User: Here is the target, an N-acetyltransferase from Bacillota: MLSINDLPGYEQVPREHRDYQIDWLHPDDIEQIVALETGFFPEPLTITKLTQLIQEPHTCYIVVRDGKQVIGYIGFQYFLAAAHTISMAVHAGYRREALATVIQKTADAVAKKHGARWFTGEVRVSNEPQLRFLRGLGWHEIGRCENFFKNGEDAIVVWNWL

And here is the starting minibinder, 83 residues long: NYRFFSRLIRDLFSALRNADDDENNSKILFRILAILIEAALVSEDLFDEAAEYAREVLKARGFSEKTIDQFLEKVKKIVKERK

Co-folded model of the target and the binder:
């Protein structure tokens, strides 16, 4: 089990959040992650899909817990020198920008140790909070893909050097 | 070694072209981006070669020519600014 204090960027986390535990996804986390997905996304991951994803090669899920409660997570995959976000969320009852920063910087550090040199993802055009968050971290918005999501929503393709 | 990278890029795009139709566009796009960035870091000529393959795969996936052009140009710019 890793403490948030053992990870790059922990000093940017507000002091009240530094007792949370950051760890790899455990199967017992799956139901809570799906619950968070359902609360935030029009097309949430299902229990079946997430169970399949964590078994795929080159796939990584990082979870942040407050006691037994999952309060945030990120899933990503590798190809060549790239990491790609599957999904990411922070529990609504927490300071989302600070915790999201820790989560993303942790994923960046893990990806760098794996050999990744950049991170990429797709964000719904309606998800301005996420676009603003990534922009604040220095990510580039490199393209817009029409009708990318199943509901017909466009995606903004986002990118960051590691 | 240009010839080594050119052959590797060709083989990677061949695999992407043969990917199952069920492969979602997110995974295909991400892999194309990774190949394009690697090619651009090596040389403009290698990037241009990779971009031709990328156009073929992206067009087959329903991306418009205009979207592909803008996407490729932006990728080239972010690599240039890094250098």
């Amino acid at each position: 089990m890793l403490s948030i204090n053992d990870l790059p960027g922990y000093e940017q986390v507000p002091r009240e959040h530094r007792d949370y535990q950051i760890d790899w996804l455990h199967p017992d986390d799956i139901e809570q992650i799906v619950a968070l997905e359902t609360g935030f996304f029009p097309e949430p991951l299902t229990i079946t899909k997430l169970t399949q994803l964590i078994q795929e090669p080159h796939t990584c899920y990082i979870v942040v817990r407050d006691g037994k409660q999952v309060i945030g997570y990120i899933g990503f995959q590798y190809f060549l020198a790239a990491a790609h976000t599957i999904s990411m969320a922070v529990h609504a009852g927490y300071r989302r920008e600070a915790l999201a920063t820790v989560i993303q910087k942790t994923a960046d550090a893990v990806a760098k140790k794996h050999g990744a040199r950049w991170f990429t993802g797709e964000v719904r055009v309606s998800n301005e909070p996420q676009l603003r968050f990534l922009r604040g971290l220095g990510w580039h918005e490199i393209g817009r893909c029409e009708n990318f999501f199943k509901n017909g929503e466009d995606a903004i393709v986002v990118w960051n050097w590691l | 070694n240009y010839r080594f990278f050119s052959r590797l890029i060709r083989d990677l795009f061949s695999a992407l072209r043969n990917a199952d139709d069920d492969e979602n566009n997110s995974k295909i796009l991400f892999r194309i981006l990774a190949i394009l960035i690697e090619a651009a870091l090596v040389s403009e000529d290698l990037f241009d070669e990779a971009a031709e393959y990328a156009r073929e795969v992206l067009k087959a996936r329903g991306f418009s020519e205009k979207t592909i052009d803008q996407f490729l140009e932006k990728v080239k710019k972010i690599v240039k600014e890094r250098k």

What is the site like?

Reply: It is a sheet with adjoining loops. Target Phe79, Trp118, Ile142, Val157, Trp159 and Trp161 supply hydrophobic surface, while His84, Glu122 and the loop around Glu146 offer polar partners. The binder meets it mainly through helices 2 and 4. All structures and effects here are computed predictions, judged at the interface, rather than measurements. Each step is compared with the reference, the best design so far.

User: What happens with Arg31→Ser in helix 2 and Phe63→Met in a binder loop?

Reply: The design is less likely to bind, by the model. Met63 still rests on target Cys145, but Ser31 loses arginine's packing against target Phe79, probably for lack of reach. Binder Ser26 also loses its hydrogen bond to target His84. The start remains the reference.

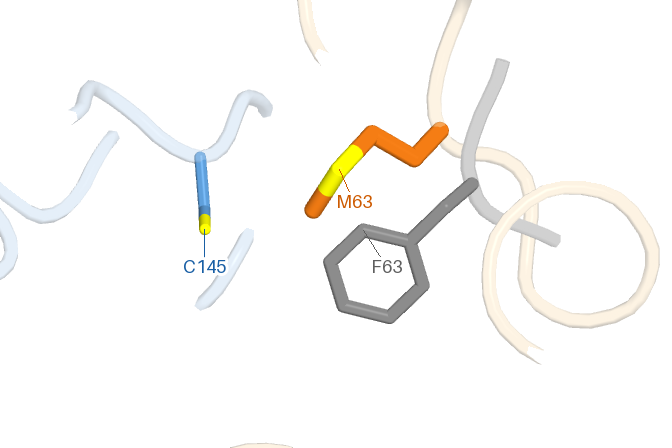
Phe63→Met beside target Cys145, with the old side chain gray, the new one orange and target residues blue. Here and below, any dashes link polar atoms that lie close in one sampled model; some don't hold up in repeat predictions, and the text doesn't count them.

User: How about Phe30→Leu and Ile37→Val in helix 2, with Ile78→Trp in helix 4?

Reply: The model makes binding far less likely and finds no reliable pose. Phe30 had lain against target Tyr78, Phe79 and His84, and both isoleucines against target Trp159. Without a dependable structure, the cause stays unclear.

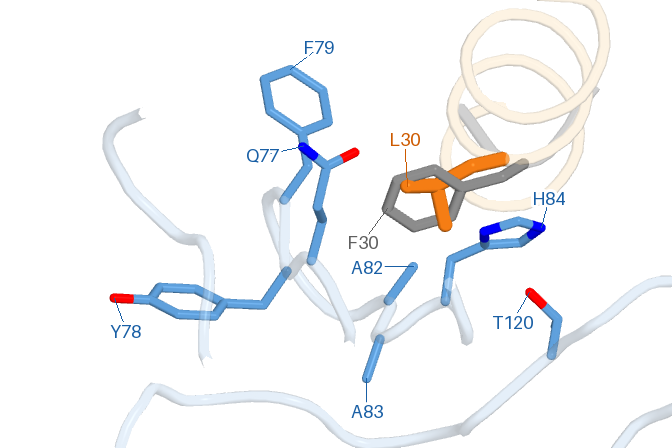
Phe30→Leu near target Tyr78, Phe79 and His84.

User: And Ile35→Val in helix 2, with Phe63→Glu?

Reply: Predicted binding becomes less likely. The shorter Val35 leaves target Phe79 and only grazes Leu80. Glu63 hardly reaches target Cys145 and Glu146, where its negative charge may be unwelcome.

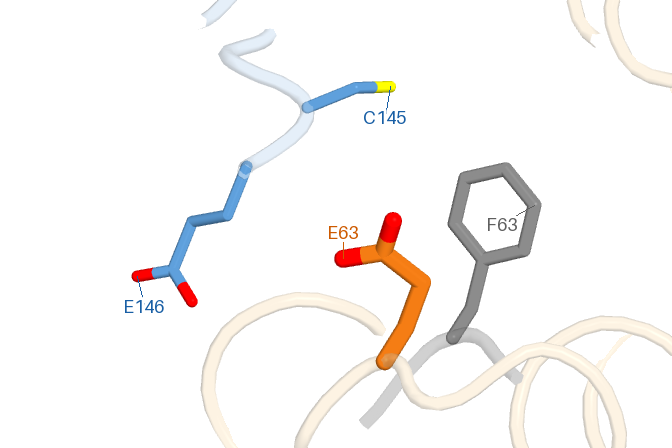
Phe63→Glu beside target Cys145 and Glu146.

User: What about Leu33→Phe in helix 2 and Phe71→Ala in helix 4?

Reply: This pair is less likely to bind, by the model. Phe33 keeps leucine's contact with target Ile142, but Ala71 gives up the ring's packing on target Ile142 and Val157. A methyl group probably leaves that greasy patch underfilled.

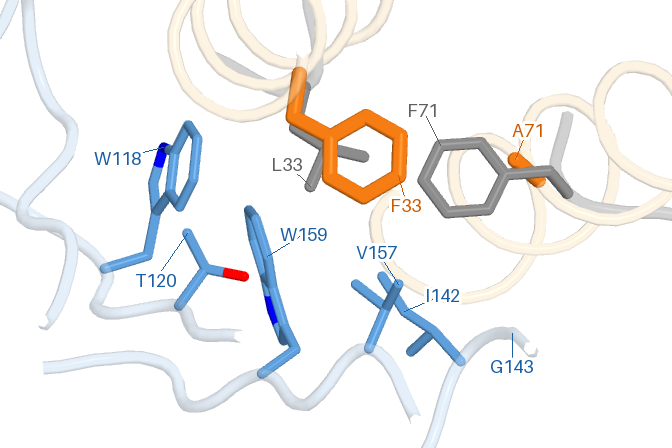
Leu33→Phe and Phe71→Ala near target Ile142 and Val157.

User: What do Phe63→Ile and, in helix 4, Val79→Ile do?

Reply: They lower the modelled likelihood of binding. Position 63 comes off target Cys145, and position 79 off target Trp161. Both remain hydrophobic, which suggests that shape matters as well.

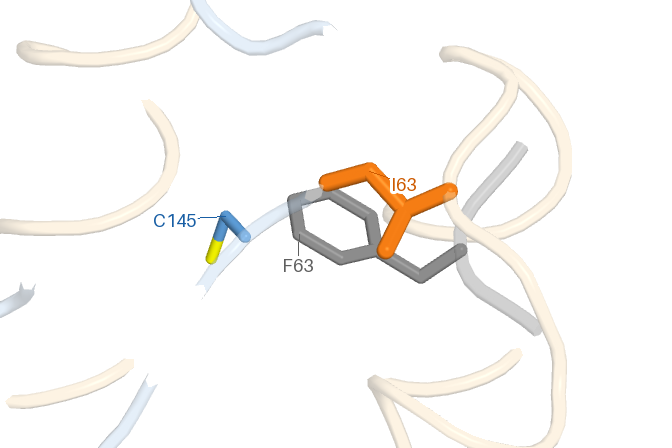
Phe63→Ile beside target Cys145.

User: How do Lys27→Ile and Arg31→Lys fare in helix 2?

Reply: The design is more likely to bind, by the model, and becomes the reference. Ile27 gives up a salt bridge to target Glu56 and merely brushes Gln77, so that bridge seems dispensable. Lys31 keeps a long chain against target Phe79. Binder Phe30 gains packing on target Gln77, and binder Phe63 on target Phe148, which may explain the gain.

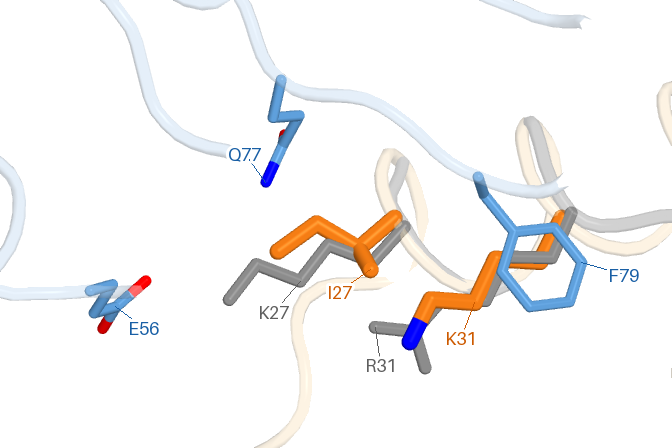
Lys27→Ile and Arg31→Lys with target Glu56, Gln77 and Phe79.

User: Suppose the same helix takes Phe30→Tyr, Lys31→Arg and Ala34→Ile?

Reply: Binding is far less likely in the prediction, with no trustworthy placement. Arg31 was already present at the start, so suspicion falls on the others. Ala34 had nestled against target Phe79, Leu80 and Trp118, where isoleucine may not fit, and tyrosine adds a hydroxyl to a closely surrounded ring.

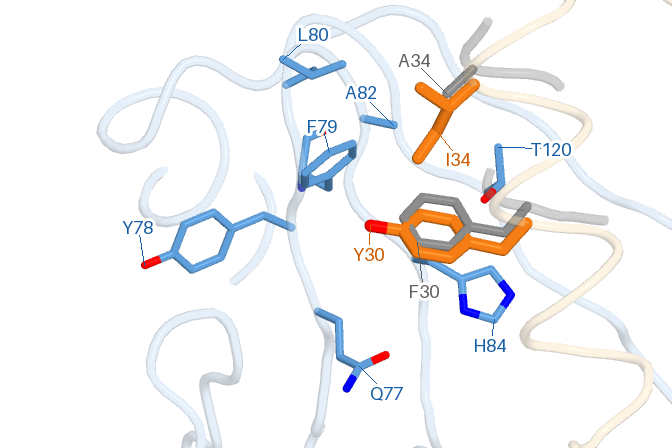
Phe30→Tyr and Ala34→Ile near target Phe79, Leu80 and His84.

User: And Asn25→Lys, Ile27→Asp and Glu38→Leu, also in helix 2?

Reply: By the model, these make binding more likely, and all enter the reference. Lys25 lies against target Phe148, which asparagine only skimmed, while Asp27 stays marginal beside target Gln77. Leu38 trades a salt bridge with target Arg117 for light contact with Leu80 and Trp118. Added nonpolar contact may outweigh the lost charge pair.

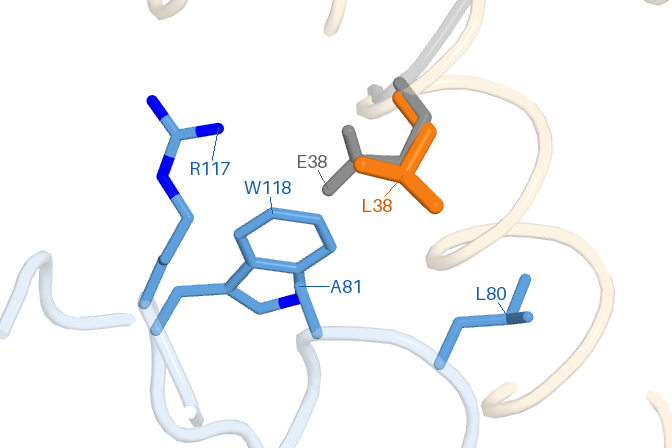
Glu38→Leu among target Leu80, Arg117 and Trp118.

User: What comes of Thr67→Ser and Phe71→Leu in helix 4?

Reply: The resulting design is more likely to bind, by the model, and is the new reference. Threonine scarcely met the target, whereas Ser67 packs against target Cys145 and hydrogen-bonds to Glu146 and the Arg144 backbone. Leu71 still covers target Ile142 and Val157, though no longer Gly143 or Cys145. Binder Ser64 and Lys25 gain hydrogen bonds to target Glu146 and the Asn147 backbone, respectively. Smaller side chains may let this edge settle closer.

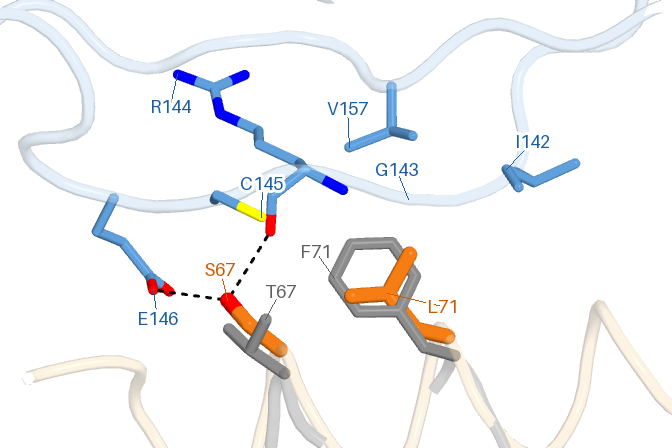
Phe71→Leu and Thr67→Ser near target Ile142, Arg144, Glu146 and Val157.

User: How about Ser26→Thr, Lys31→Gly and Val79→Ile?

Reply: Modelled binding is far less likely, and the pose is uncertain. Ser26 had hydrogen-bonded to target His84 and Glu122, where threonine's extra methyl could intrude. Glycine removes the side chain lying on target Phe79 and may loosen helix 2. Val79's contact with target Trp161 is also at stake.

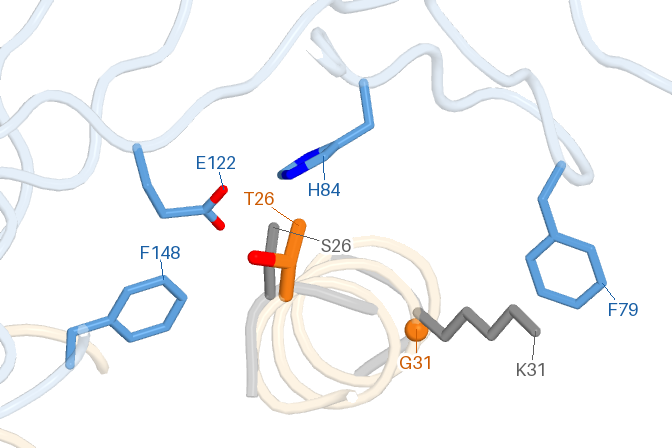
Ser26→Thr and Lys31→Gly with target Phe79, His84 and Glu122.

User: What about Leu12→Gln in helix 1, with Phe30→Met and Leu33→Phe?

Reply: This variant is far less likely to bind, by the model. Gln12 loses a faint touch on target Phe79 and Leu80, and Met30 keeps most of the ring's partners except target Ala82. Phe33 actually adds packing, on target Thr120, Ile142, Val157 and Trp159. But binder Ser26 loses target His84 and Phe148, so the added bulk may displace helix 2.

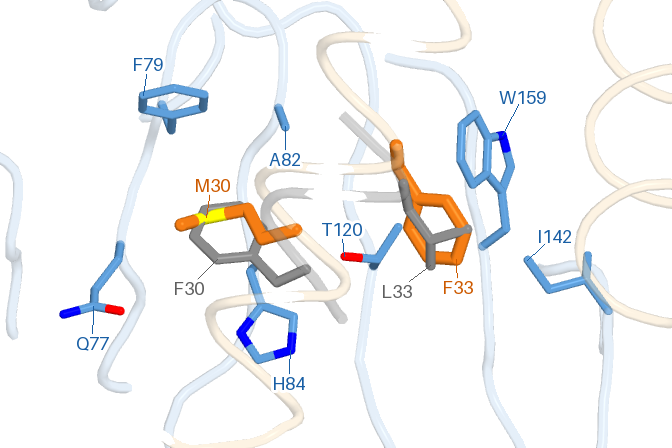
Phe30→Met and Leu33→Phe near target His84, Thr120 and Ile142.

User: And Ile37→Tyr with Leu38→Asn?

Reply: The predicted chance of binding is about the same, so the reference stays. Tyr37 lies on target Trp118 and Trp161, as isoleucine did. Asn38 exchanges packing on target Leu80 and Trp118 for a hydrogen bond to the Leu80 backbone. This end of helix 2 appears tolerant.

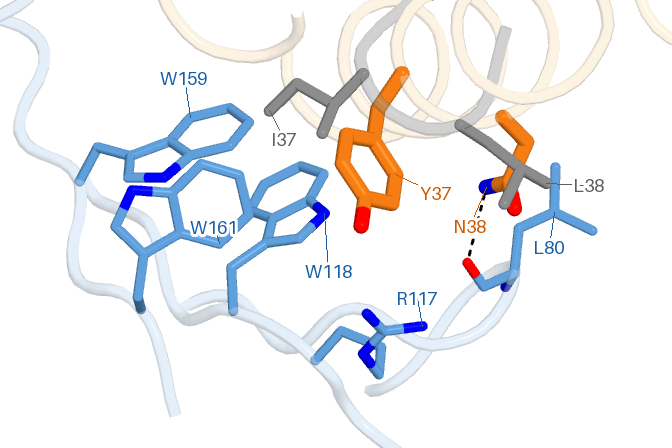
Ile37→Tyr and Leu38→Asn with target Leu80, Trp118 and Trp161.

User: What follows from Phe63→Ile and Leu71→Tyr?

Reply: The model rates the design far less likely to bind. Ile63 loses target Cys145 and Phe148. Tyr71 keeps leucine's partners and adds a hydrogen bond to the target Arg144 backbone, yet binder Ser64 loses its bond to target Glu146, and binder Ser67 its packing on target Cys145. The fit along this loop seems disturbed.

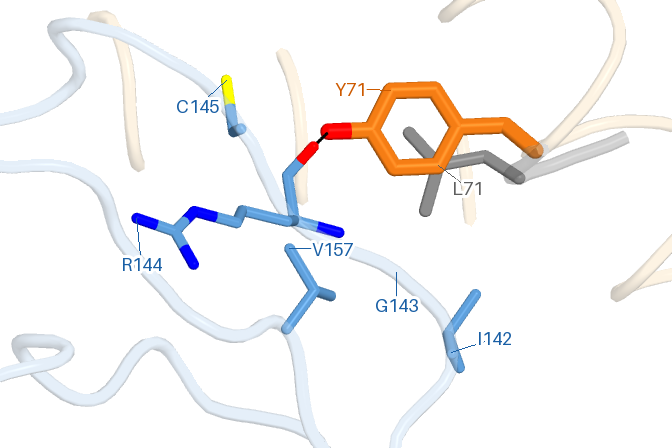
Leu71→Tyr near target Ile142, Arg144 and Val157.

User: How do Phe30→Met, Leu33→Glu and Phe63→Tyr fare?

Reply: They leave binding far less likely, by the model, with no convincing pose. Leu33 had sat lightly by target Trp118, Ile142 and Val157, plausibly a costly place to bury a charge. The changes facing target Phe79 and Cys145 could also contribute.

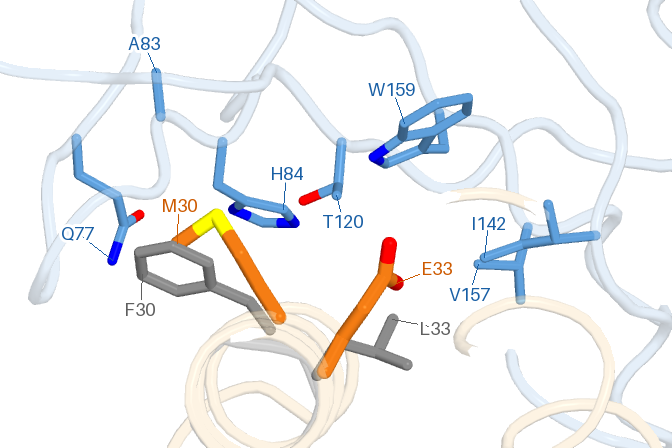
Phe30→Met and Leu33→Glu, overlaid on the reference's pose, near target His84, Ile142 and Val157.

User: What about Phe30→Ser, Ile37→Gly, Leu41→Met and Ile78→Leu?

Reply: Together they are more likely to bind, by the model, and become the reference. Ser30 keeps only target His84 from the ring's broad footprint, and Gly37 gives up packing on target Trp118 and Trp161. Met41 shifts from target Trp161 to Trp118, while Leu78 adds target His140 alongside Trp159. Binder Leu33 now packs against target Thr120, and binder Val75 against target Trp159. Less bulk may let both helices reseat, though no single mutation can be credited.

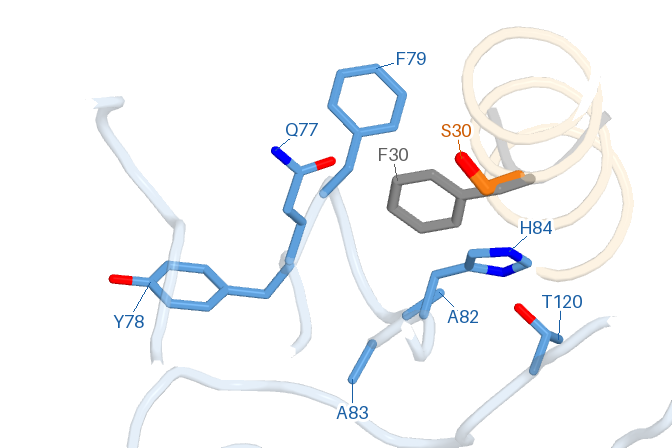
Phe30→Ser near target Tyr78, Phe79 and His84.

User: And Leu38→Gln and Phe63→Leu, with Gln70→Met and Lys74→Phe in helix 4?

Reply: Binding becomes less likely in the model. Gln38 swaps light nonpolar contact for a hydrogen bond to the target Ala81 backbone, and Phe74 rests on target Ile142 as lysine did. However, Met70 cannot keep glutamine's hydrogen bond to the target Arg144 backbone, and Leu63 holds target Cys145 but loses Phe148. Those losses probably dominate.

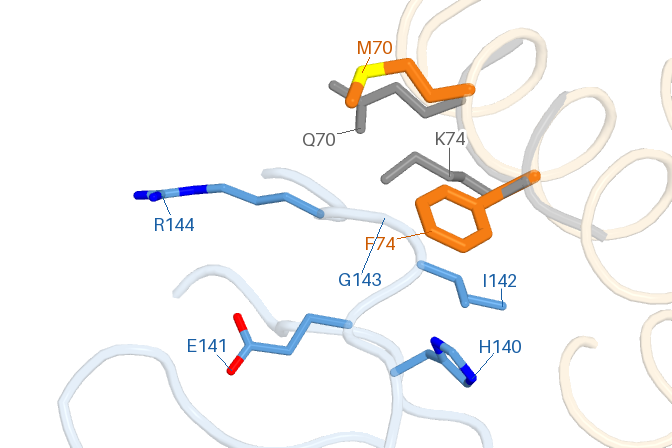
Lys74→Phe and Gln70→Met beside target Ile142 and Arg144.

User: What happens with Ser30→Arg, Leu33→Phe, Ala34→Gly and, in helix 4, Arg82→Trp?

Reply: The combination is less likely to bind, by the model. Arg30 gains a hydrogen bond to target Gln77, and Phe33 spreads onto target His84, Ile142 and Val157. Gly34 trades packing on target Phe79 and Leu80 for a backbone bond to Ala81. Trp82 stays on target Trp161 but loses arginine's bond to the Leu162 backbone, and binder Lys25 loses its bond to target Asn147. Central gains apparently fail to repay losses at the edges.

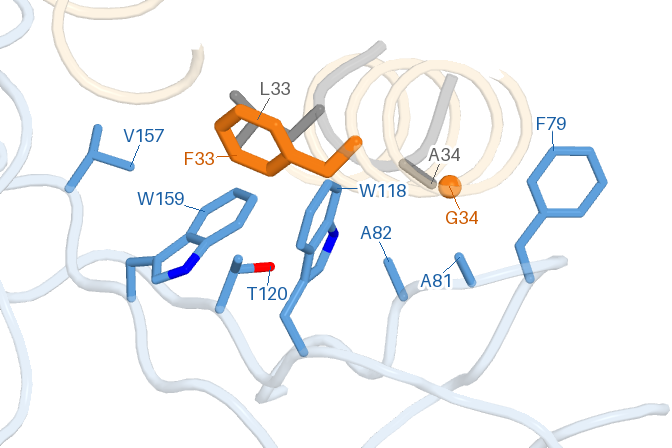
Leu33→Phe and Ala34→Gly near target Phe79, Ala81, Thr120 and Val157.

User: How about Leu29→Ala, Ser30→Glu and Ala34→Ile in helix 2?

Reply: Predicted binding is far less likely, and no dependable pose emerges. Alanine is probably too short to replace Leu29 against target Glu122, Phe148 and Val157. Glu30 brings a charge to the position facing target His84, and Ile34 may again crowd target Phe79 and Leu80.

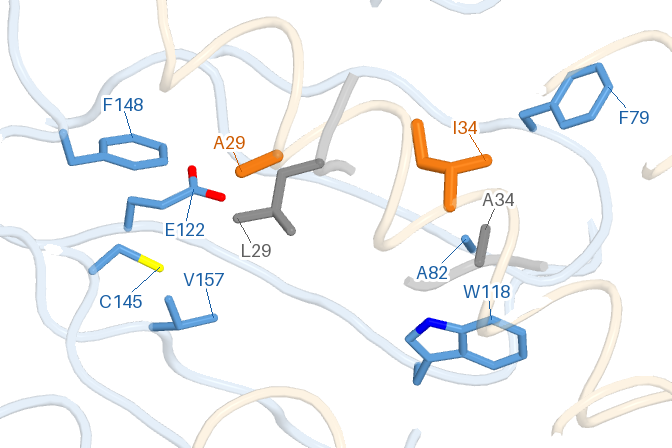
Ala34→Ile and Leu29→Ala near target Phe79, Glu122, Phe148 and Val157.

User: Which design is best overall?

Reply: The reference formed by Phe30→Ser, Ile37→Gly, Leu41→Met and Ile78→Leu, which also carries Lys25, Asp27, Lys31, Leu38, Ser67 and Leu71 from earlier steps. By the model, it is far more likely to bind than the start, with a confidently predicted interface.

Its sequence is: NYRFFSRLIRDLFSALRNADDDENKSDILSKILAILGLAAMVSEDLFDEAAEYAREVLKARGFSEKSIDQLLEKVKKLVKERK

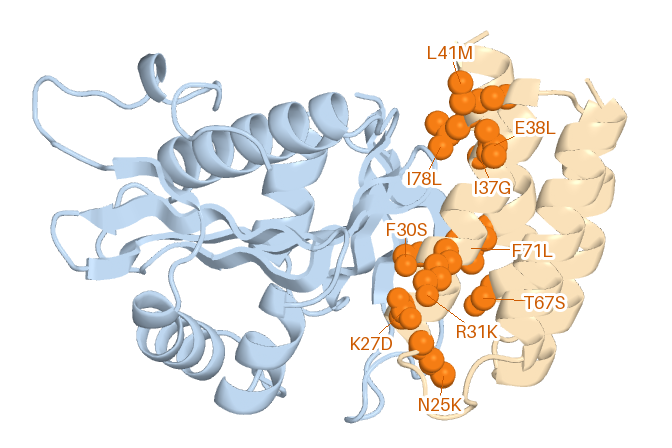
The whole final complex, with the target pale blue, the binder pale orange and side chains that differ from the start as orange spheres.

User: So what does this target want from a binder?

Reply: The predictions favor closely fitted, moderate hydrophobic side chains bordered by hydrogen bonds, although grouped mutations make each position's role an inference.

In binder helix 2, they favor a small Ser26 bonding to target His84 and Glu122, Leu29 and Leu33 on the sheet, and a compact Ala34 against target Phe79 and Leu80. The long chains of Lys25, Lys31 and Met41 suit target Phe148, Phe79 and Trp118, respectively. Positions 30 and 37 can be small, at least when changed along with 41 and 78.

In the binder loop, they favor the Phe63 ring against target Cys145 and Phe148; every variant replacing it fares worse. Polar Ser64, Ser67 and Gln70 suit target Glu146 and the Arg144 backbone. Along helix 4, Leu71 covers target Ile142 and Val157, Val75 and Leu78 meet target Trp159, and Val79 and Arg82 meet target Trp161, with the arginine also bonding to the Leu162 backbone.

The predictions disfavor designs with phenylalanine or glutamate at binder position 33, isoleucine at 34 or 79, tiny residues at 29 or 31, and alanine or tyrosine at 71. The starting salt bridges appear expendable, and extra bulk seems a poor trade when it costs hydrogen bonds along the edges.